Side-chain replacements in a minibinder against a Ner DNA-binding domain

The target is a Ner winged helix-turn-helix DNA-binding domain-containing protein from Rhodobacterales: MQKEVALRENLKYRLRLLGHSFSSIAAELKINTGAVSNCCSGVIKSKRIQGAIAAKLGEDPAAIWPSRYADHPDQSQHENLQKEVQNNKAPGVP

The starting design is a helical minibinder of 94 residues: LKRLIRRMPRVLEAIVNILSEMADNPDENPKLQRRIKRRILRYLRRSYRIWKRLKKAVKGRKKLSKEIADVIERIESLIEYLEGELEEEEAAAN

The two are predicted to dock like this:
Amino acid sequence: MQKEVALRENLKYRLRLLGHSFSSIAAELKINTGAVSNCCSGVIKSKRIQGAIAAKLGEDPAAIWPSRYADHPDQSQHENLQKEVQNNKAPGVP
Amino acid sequence: LKRLIRRMPRVLEAIVNILSEMADNPDENPKLQRRIKRRILRYLRRSYRIWKRLKKAVKGRKKLSKEIADVIERIESLIEYLEGELEEEEAAAN
Repeated sequence: MQKEVALRENLKYRLRLLGHSFSSIAAELKINTGAVSNCCSGVIKSKRIQGAIAAKLGEDPAAIWPSRYADHPDQSQHENLQKEVQNNKAPGVP
Repeated sequence: LKRLIRRMPRVLEAIVNILSEMADNPDENPKLQRRIKRRILRYLRRSYRIWKRLKKAVKGRKKLSKEIADVIERIESLIEYLEGELEEEEAAAN
């Protein structure tokens, strides 16, 4: 079971308790409801959508999605992980 | 084969980043965004067929089959997202 799907259902429940829904948030942002749902489940990772959800819950988006905000603000950390995988090629070989 | 399986997650992550940036900036060059989304969708649909064939070819190798299944699931989720986005944009364009 994918953890991000479980988080999406938890967020949906918490929003409903506060009188909100993915649909109402989508209407405020003028986007389709599927985009909100897909952002919660990690298919996309829109900061605009994440910020809107967090605002409704009264939380920091980084508290809800730590892994999406735990990445280095600089892209170099992600590239270093990719580079480490690719560095198995011999240094100095063309 | 193993090199392809390792590279595909990086390609999918790049696609997620591009689509997320478009979701954050929906008014920026909307015709260009739609064209890029259609190209990504075409790429993902071709990749889906290839990866389904790969999964059949390796069905006796449990670890490799699971890695391929994870890639297929991500491809499916992105295809579904893009089909929904392009359907909405087509309706709005009319």

The site centres on a target loop, Val43 to Ser46, that leads into a helix at Lys47 and Arg48. The binder's first helix meets this stretch through Val16, Ser20 and Asp24, while its third helix reaches target Asn32, Ala35, Asn38, Val43 and Ile44. All structures and binding outcomes here come from computation, and none has been measured. Each variant is built on the incumbent, the best design so far, and compared with it.

The first variant changes tyrosine 81 to leucine. The tyrosine, on the third helix, lies against target Ala35, Asn38 and Ile44. Predicted affinity is far lower, and no reliable binding pose emerges. Leucine is also hydrophobic, but it is shorter and forked, and probably cannot cover the same surface.

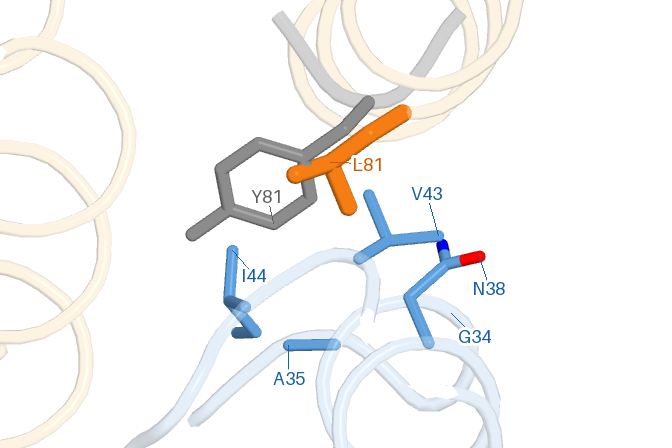
Tyrosine 81 to leucine, with the old side chain gray, the new one orange, and target residues, including Ala35, Asn38 and Ile44, blue. Each close-up shows one of several predicted models, with close polar atoms joined by dashes; the text counts only contacts that most of the models share.

The next combines aspartate 24 to isoleucine, tyrosine 81 to asparagine and glutamate 88 to glutamine. Asp24 hydrogen-bonds to target Ser46 and the backbone of Lys47 and Arg48, Tyr81 packs as before, and Glu88 touches target Asn32. The variant scores far below the incumbent and has no dependable pose. Carboxylates suit the exposed backbone NH groups at the start of a helix, and isoleucine cannot accept those bonds, though the other replacements may share the blame.

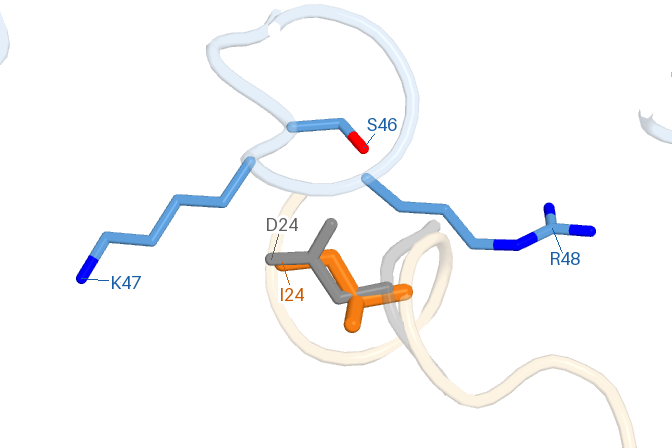
Aspartate 24 to isoleucine, overlaid on the earlier pose beside target Ser46, Lys47 and Arg48.

Leucine 4 to tyrosine and glutamate 13 to aspartate both fall in the first helix. Leu4 has no lasting target contact, and Glu13 only grazes target Lys45. The modelled interaction gets stronger, and this variant becomes the incumbent. Neither new residue holds the target and Asp24 stops packing against target Lys47, so the contacts do not explain the gain.

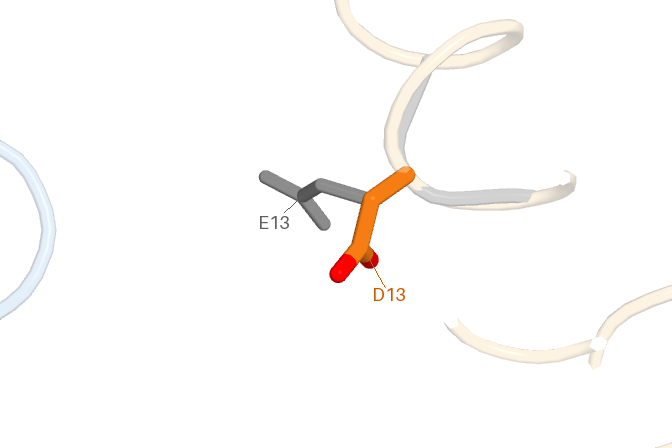
Glutamate 13 to aspartate, with the old binder overlaid on the variant's pose and no target residue near enough to draw.

Methionine 22 to isoleucine, glutamate 85 to serine and alanine 93 to glutamate come together. Of the old residues only Glu85 engages the target, hydrogen-bonding to Asn32. The variant is expected to be a weaker binder. The pose moves and Ser85 merely brushes Asn32, suggesting that serine is too short to keep the bond.

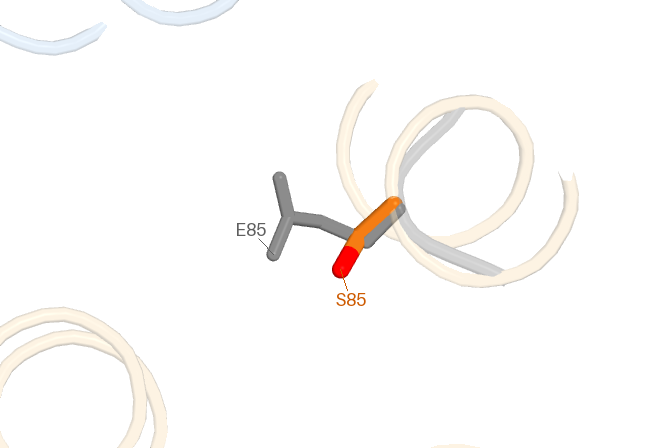
Glutamate 85 to serine, with the old binder overlaid on the variant's pose and no target residue within drawing range.

Another variant carries glutamate 73 to leucine, tyrosine 81 to leucine and glutamate 85 to tyrosine. In the incumbent, Glu73 rests on target Met1, Tyr81 touches target Val43 as well as its earlier partners, and Glu85 bonds to target Asn32. It scores far below the incumbent, with no trustworthy pose. Leu81 had that effect alone, so little can be learned about its companions.

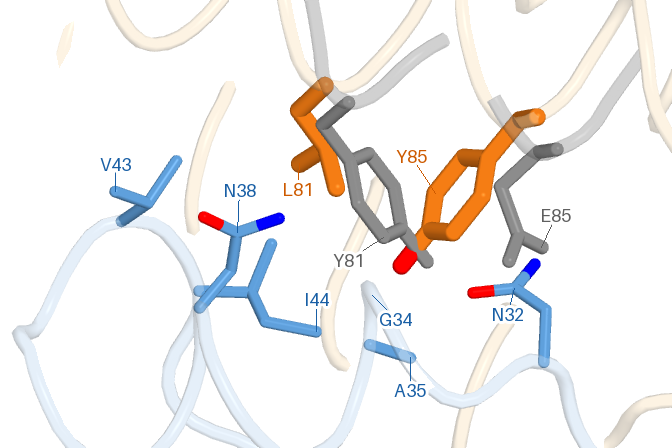
Tyrosine 81 to leucine and glutamate 85 to tyrosine, with target Asn32, Ala35, Asn38, Val43 and Ile44.

Next come aspartate 24 to arginine, arginine 46 to tyrosine and leucine 78 to tyrosine. Asp24 bonds to the start of the target helix, binder Arg46 makes no regular contact, and Leu78 sits against target Val43. Predicted affinity is much lower, and the placement becomes uncertain. Arginine brings positive charge beside target Lys47 and Arg48, a likely mismatch, and Tyr78 may crowd Val43.

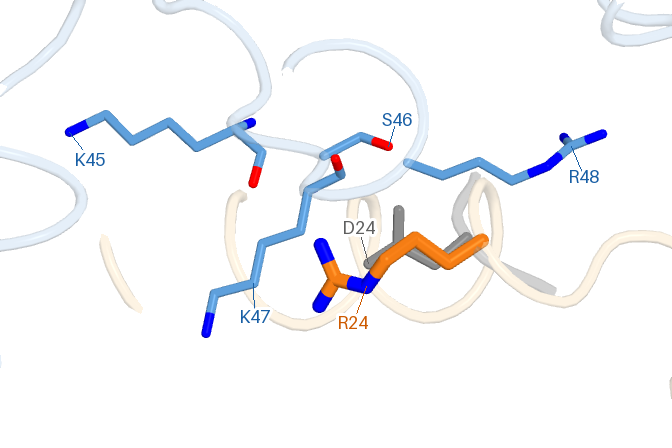
Aspartate 24 to arginine, overlaid on the earlier pose beside target Lys45 to Arg48.

Isoleucine 18 to leucine, leucine 19 to valine and glutamate 88 to aspartate each preserve chemical class. Ile18 has no stable contact, Leu19 skims target Ile44, and Glu88 leans on target Asn32. The set is predicted to weaken binding. In a shifted pose, Asp88 hydrogen-bonds to Asn32, Leu18 meets target His78, and other contacts form with the target's C-terminal region, while Tyr81 loses target Val43. The peripheral gains may not compensate for poorer seating at the central loop.

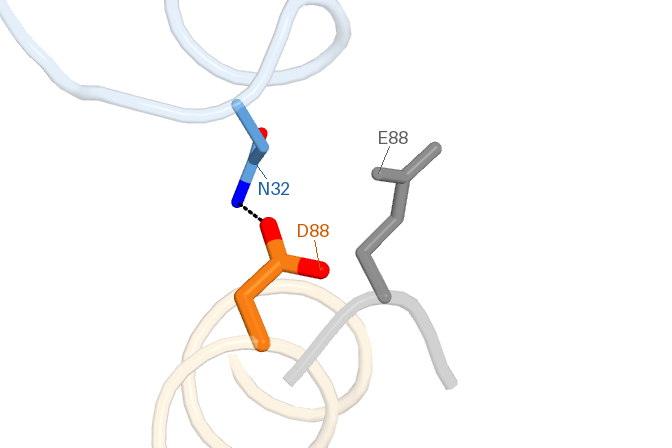
Glutamate 88 to aspartate, with target Asn32.

Isoleucine 15 to proline, serine 20 to tryptophan and serine 47 to glutamate follow. Only Ser20 holds the target, packing against Lys45 and hydrogen-bonding to its backbone. The modelled interaction gets far weaker, and no convincing pose remains. Tryptophan is probably too large for so close an approach, and proline may also disrupt the first helix.

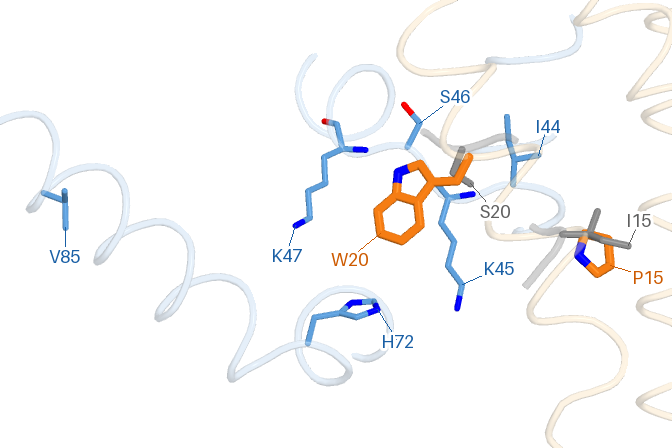
Serine 20 to tryptophan and isoleucine 15 to proline, with target residues including Ile44, Lys45 and Ser46.

Arginine 10 to glutamate, valine 16 to isoleucine and aspartate 24 to glutamine all alter the first helix. Arg10 makes no lasting contact, Val16 packs against target Ile44 and Lys45, and Asp24 retains its hydrogen bonds. This variant scores far below the incumbent and cannot be placed reliably. Glutamine can hydrogen-bond but is longer and uncharged, which may matter, as may the extra bulk of Ile16.

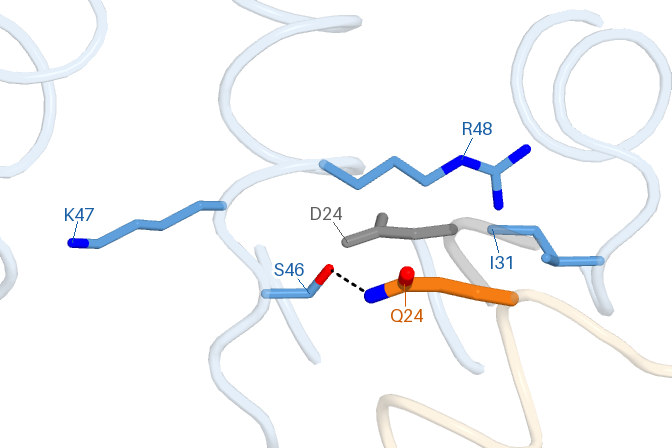
Aspartate 24 to glutamine, with target Ile31, Ser46, Lys47 and Arg48.

Asparagine 17 to lysine, alanine 23 to valine and glutamine 33 to arginine are made together. Asn17 and Gln33 do not engage the target, and Ala23 makes only glancing contact with target Ile44, Ser46, Arg48 and Ile49. Predicted affinity is far higher, and the variant becomes the incumbent. The pose adjusts, with Val23 packing against Ser46 and Ile49 and hydrogen-bonding through its backbone to Arg48, while Asp24 regains its packing on target Lys47. Valine plausibly fills space that alanine left empty. Lys17 and Arg33 form no steady contacts, but their contribution cannot be separated out.

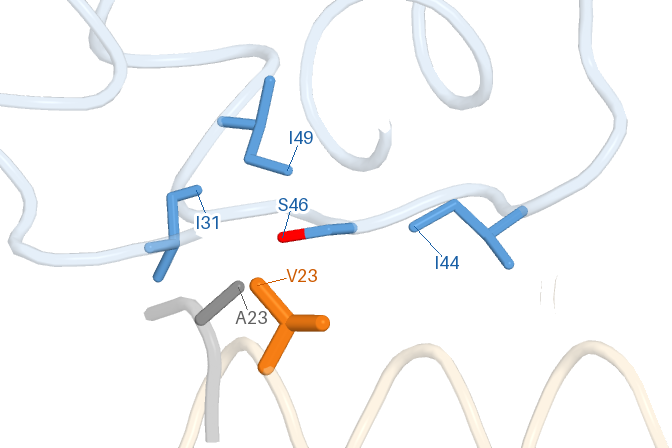
Alanine 23 to valine, with target Ile31, Ile44, Ser46 and Ile49.

Aspartate 24 to tryptophan is then paired with tyrosine 81 to glutamine. Asp24 still bonds to target Ser46, Lys47 and Arg48, and Tyr81 covers target Ala35, Asn38 and Ile44. The result is expected to be a much weaker binder, without a settled pose. Losing either the carboxylate or the nonpolar ring surface could account for this.

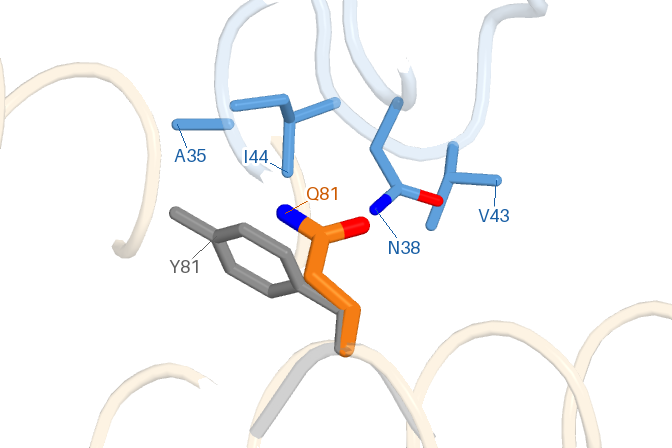
Tyrosine 81 to glutamine, overlaid on the earlier pose beside target Ala35, Asn38, Val43 and Ile44.

Alanine 14 to asparagine accompanies serine 20 to glutamine. Ala14 has no regular partner, whereas Ser20 bonds to the backbone of target Lys45. The pair is predicted to weaken binding greatly, leaving no credible pose. Glutamine is polar like serine, so its size is the likelier problem, although Asn14 could also destabilize the helix.

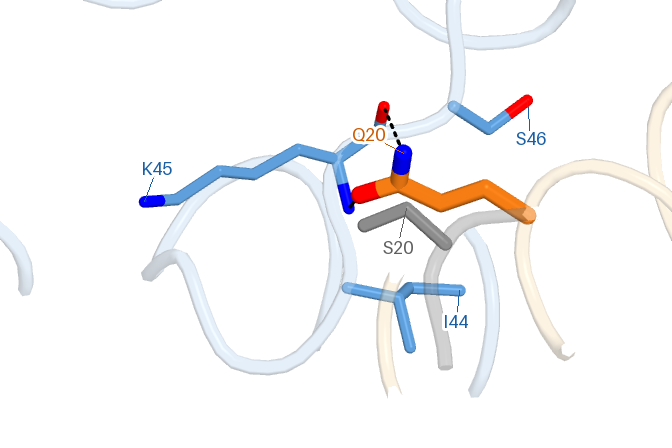
Serine 20 to glutamine, with target Ile44, Lys45 and Ser46.

Leucine 19 to arginine and serine 20 to tryptophan change adjacent residues, which respectively graze target Ile44 and bond to target Lys45. The variant scores far below the incumbent, and its pose is unresolved. Crowding at position 20 again fits, and Arg19 may add the cost of a charge near a hydrophobic side chain.

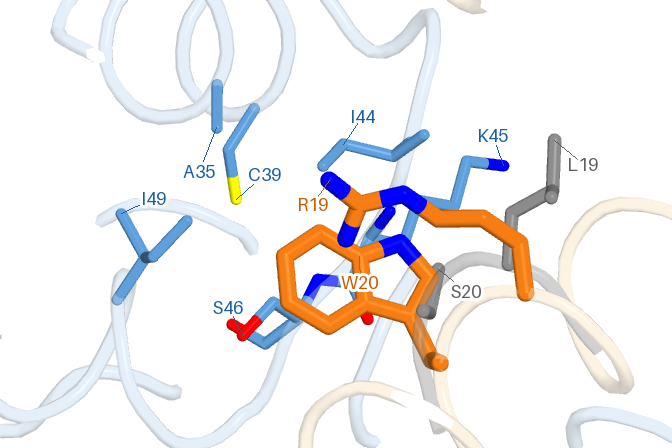
Serine 20 to tryptophan and leucine 19 to arginine, overlaid on the earlier pose near target Ile44, Lys45, Ser46 and Ile49.

Glutamate 21 to leucine, asparagine 25 to glutamate and serine 77 to glutamine come next. Only Ser77 touches the target, at Val43. Predicted affinity is about the same, and the incumbent stays. The pose shifts, but Gln77 keeps the Val43 contact, so this position appears to have room for a longer side chain.

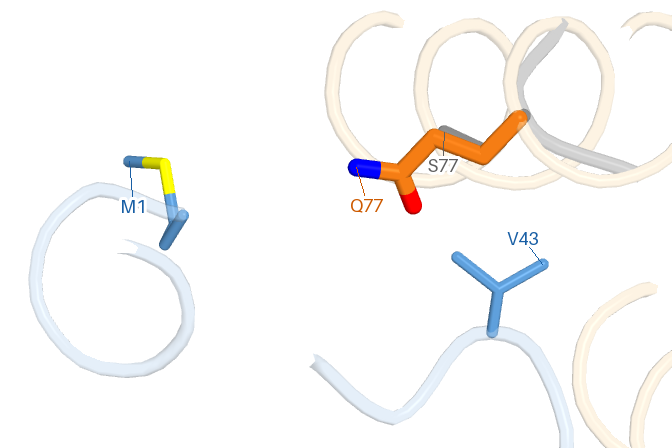
Serine 77 to glutamine, with target Met1 and Val43.

Lysine 17 to aspartate reverses the charge of a residue with no steady target contact. The variant scores level with the incumbent and is not kept. Asp17 packs against and hydrogen-bonds to target His78, and further contacts appear with target Val85 and Asn88. Contacts with this C-terminal region seem to add little, and the earlier large gain probably did not need Lys17.

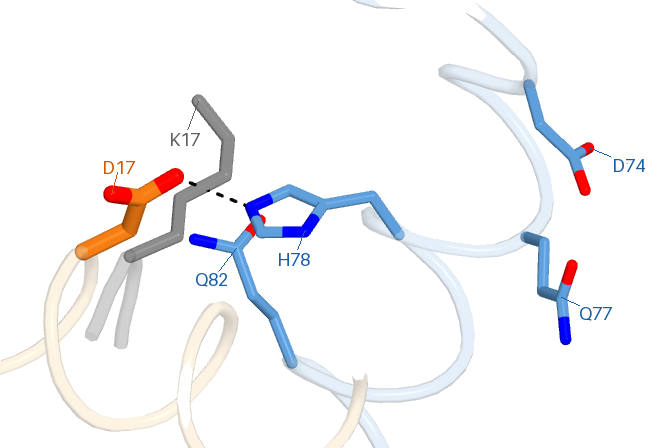
Lysine 17 to aspartate, with target Asp74, Gln77, His78 and Gln82.

Aspartate 24 to glutamate is combined with glutamate 28 to isoleucine and leucine 78 to histidine. Asp24 bonds to target Ser46, Lys47 and Arg48, the loop residue Glu28 has no lasting contact, and Leu78 packs against target Val43. The modelled interaction gets much weaker. Yet Glu24 keeps the hydrogen bonds, and binder His78 adds one to the Val43 backbone. The pose shifts, and Val43 loses binder Ser77 while gaining Val16. The contacts do not readily explain so large a drop, though the longer glutamate or a partly buried polar histidine could contribute.

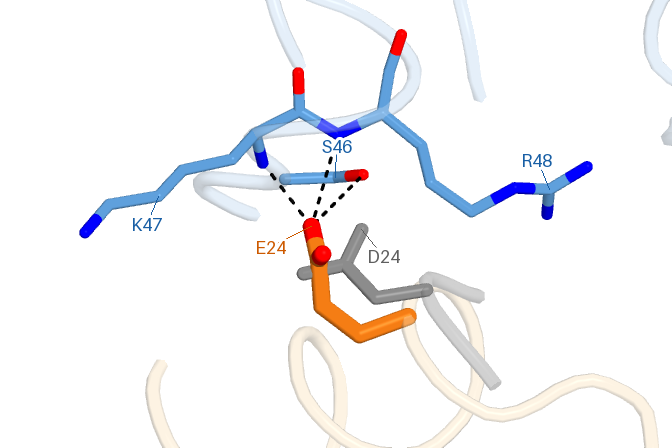
Aspartate 24 to glutamate, with target Ser46, Lys47 and Arg48.

Tyrosine 81 to methionine is a single replacement of the ring that lies on target Ala35, Asn38 and Ile44. It is predicted to strengthen binding and is carried forward. Met81 packs against target Asn38, Val43 and Ile44. As the pose shifts, Val23 reaches target Ile31, and Glu88 takes over the hydrogen bond to target Asn32 from Glu85, which now packs there; Val16 loses target Lys45. Methionine's long, flexible chain probably supplies nonpolar reach that tyrosine also offers and leucine lacks.

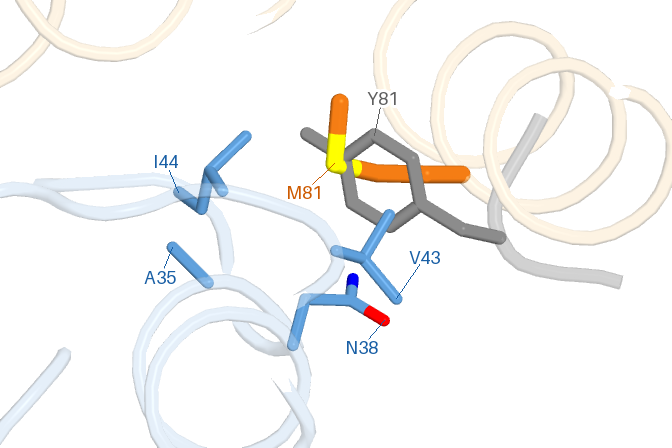
Tyrosine 81 to methionine, with target Ala35, Asn38, Val43 and Ile44.

This is the best design overall, and it scores far above the start with a confidently modelled interface. It retains Tyr4, Asp13, Lys17, Val23, Arg33 and Met81: LKRYIRRMPRVLDAIVKILSEMVDNPDENPKLRRRIKRRILRYLRRSYRIWKRLKKAVKGRKKLSKEIADVIERIESLIEMLEGELEEEEAAAN

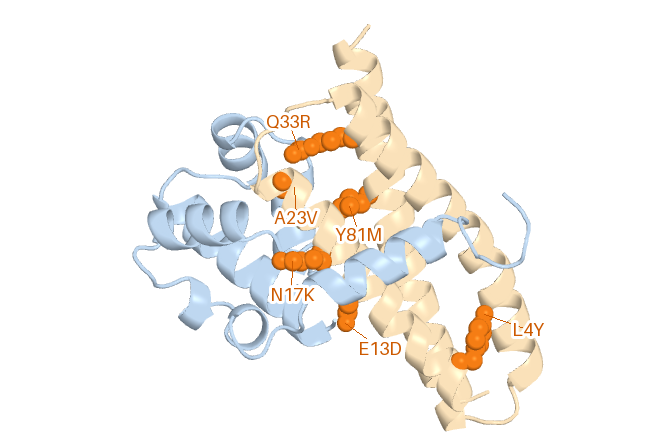
The final complex, with the target pale blue, the binder pale orange and side chains that differ from the start as orange spheres.

The predictions favor a close fit to the target's Val43 to Ile49 stretch. On the binder's first helix, that means a small serine at 20 to bond with the Lys45 backbone, valine at 23 against Ile31 and Ile49, and aspartate at 24 to meet Ser46 and the start of the following helix, with Val16 resting on Ile44. On the third helix, they favor a long nonpolar side chain at 81, methionine over tyrosine, along with Leu78 against target Val43 and glutamates at 85, 88 and 89 around target Asn32. Positions 17 and 77 appear tolerant.

The changes to avoid are leucine at 81 and, less certainly because they were only tested alongside others, bulk at 20, any substitute for Asp24, polar amides at 81 and shorter side chains at 85 and 88. Extra contacts with the target's C-terminal region bring no predicted benefit in these variants.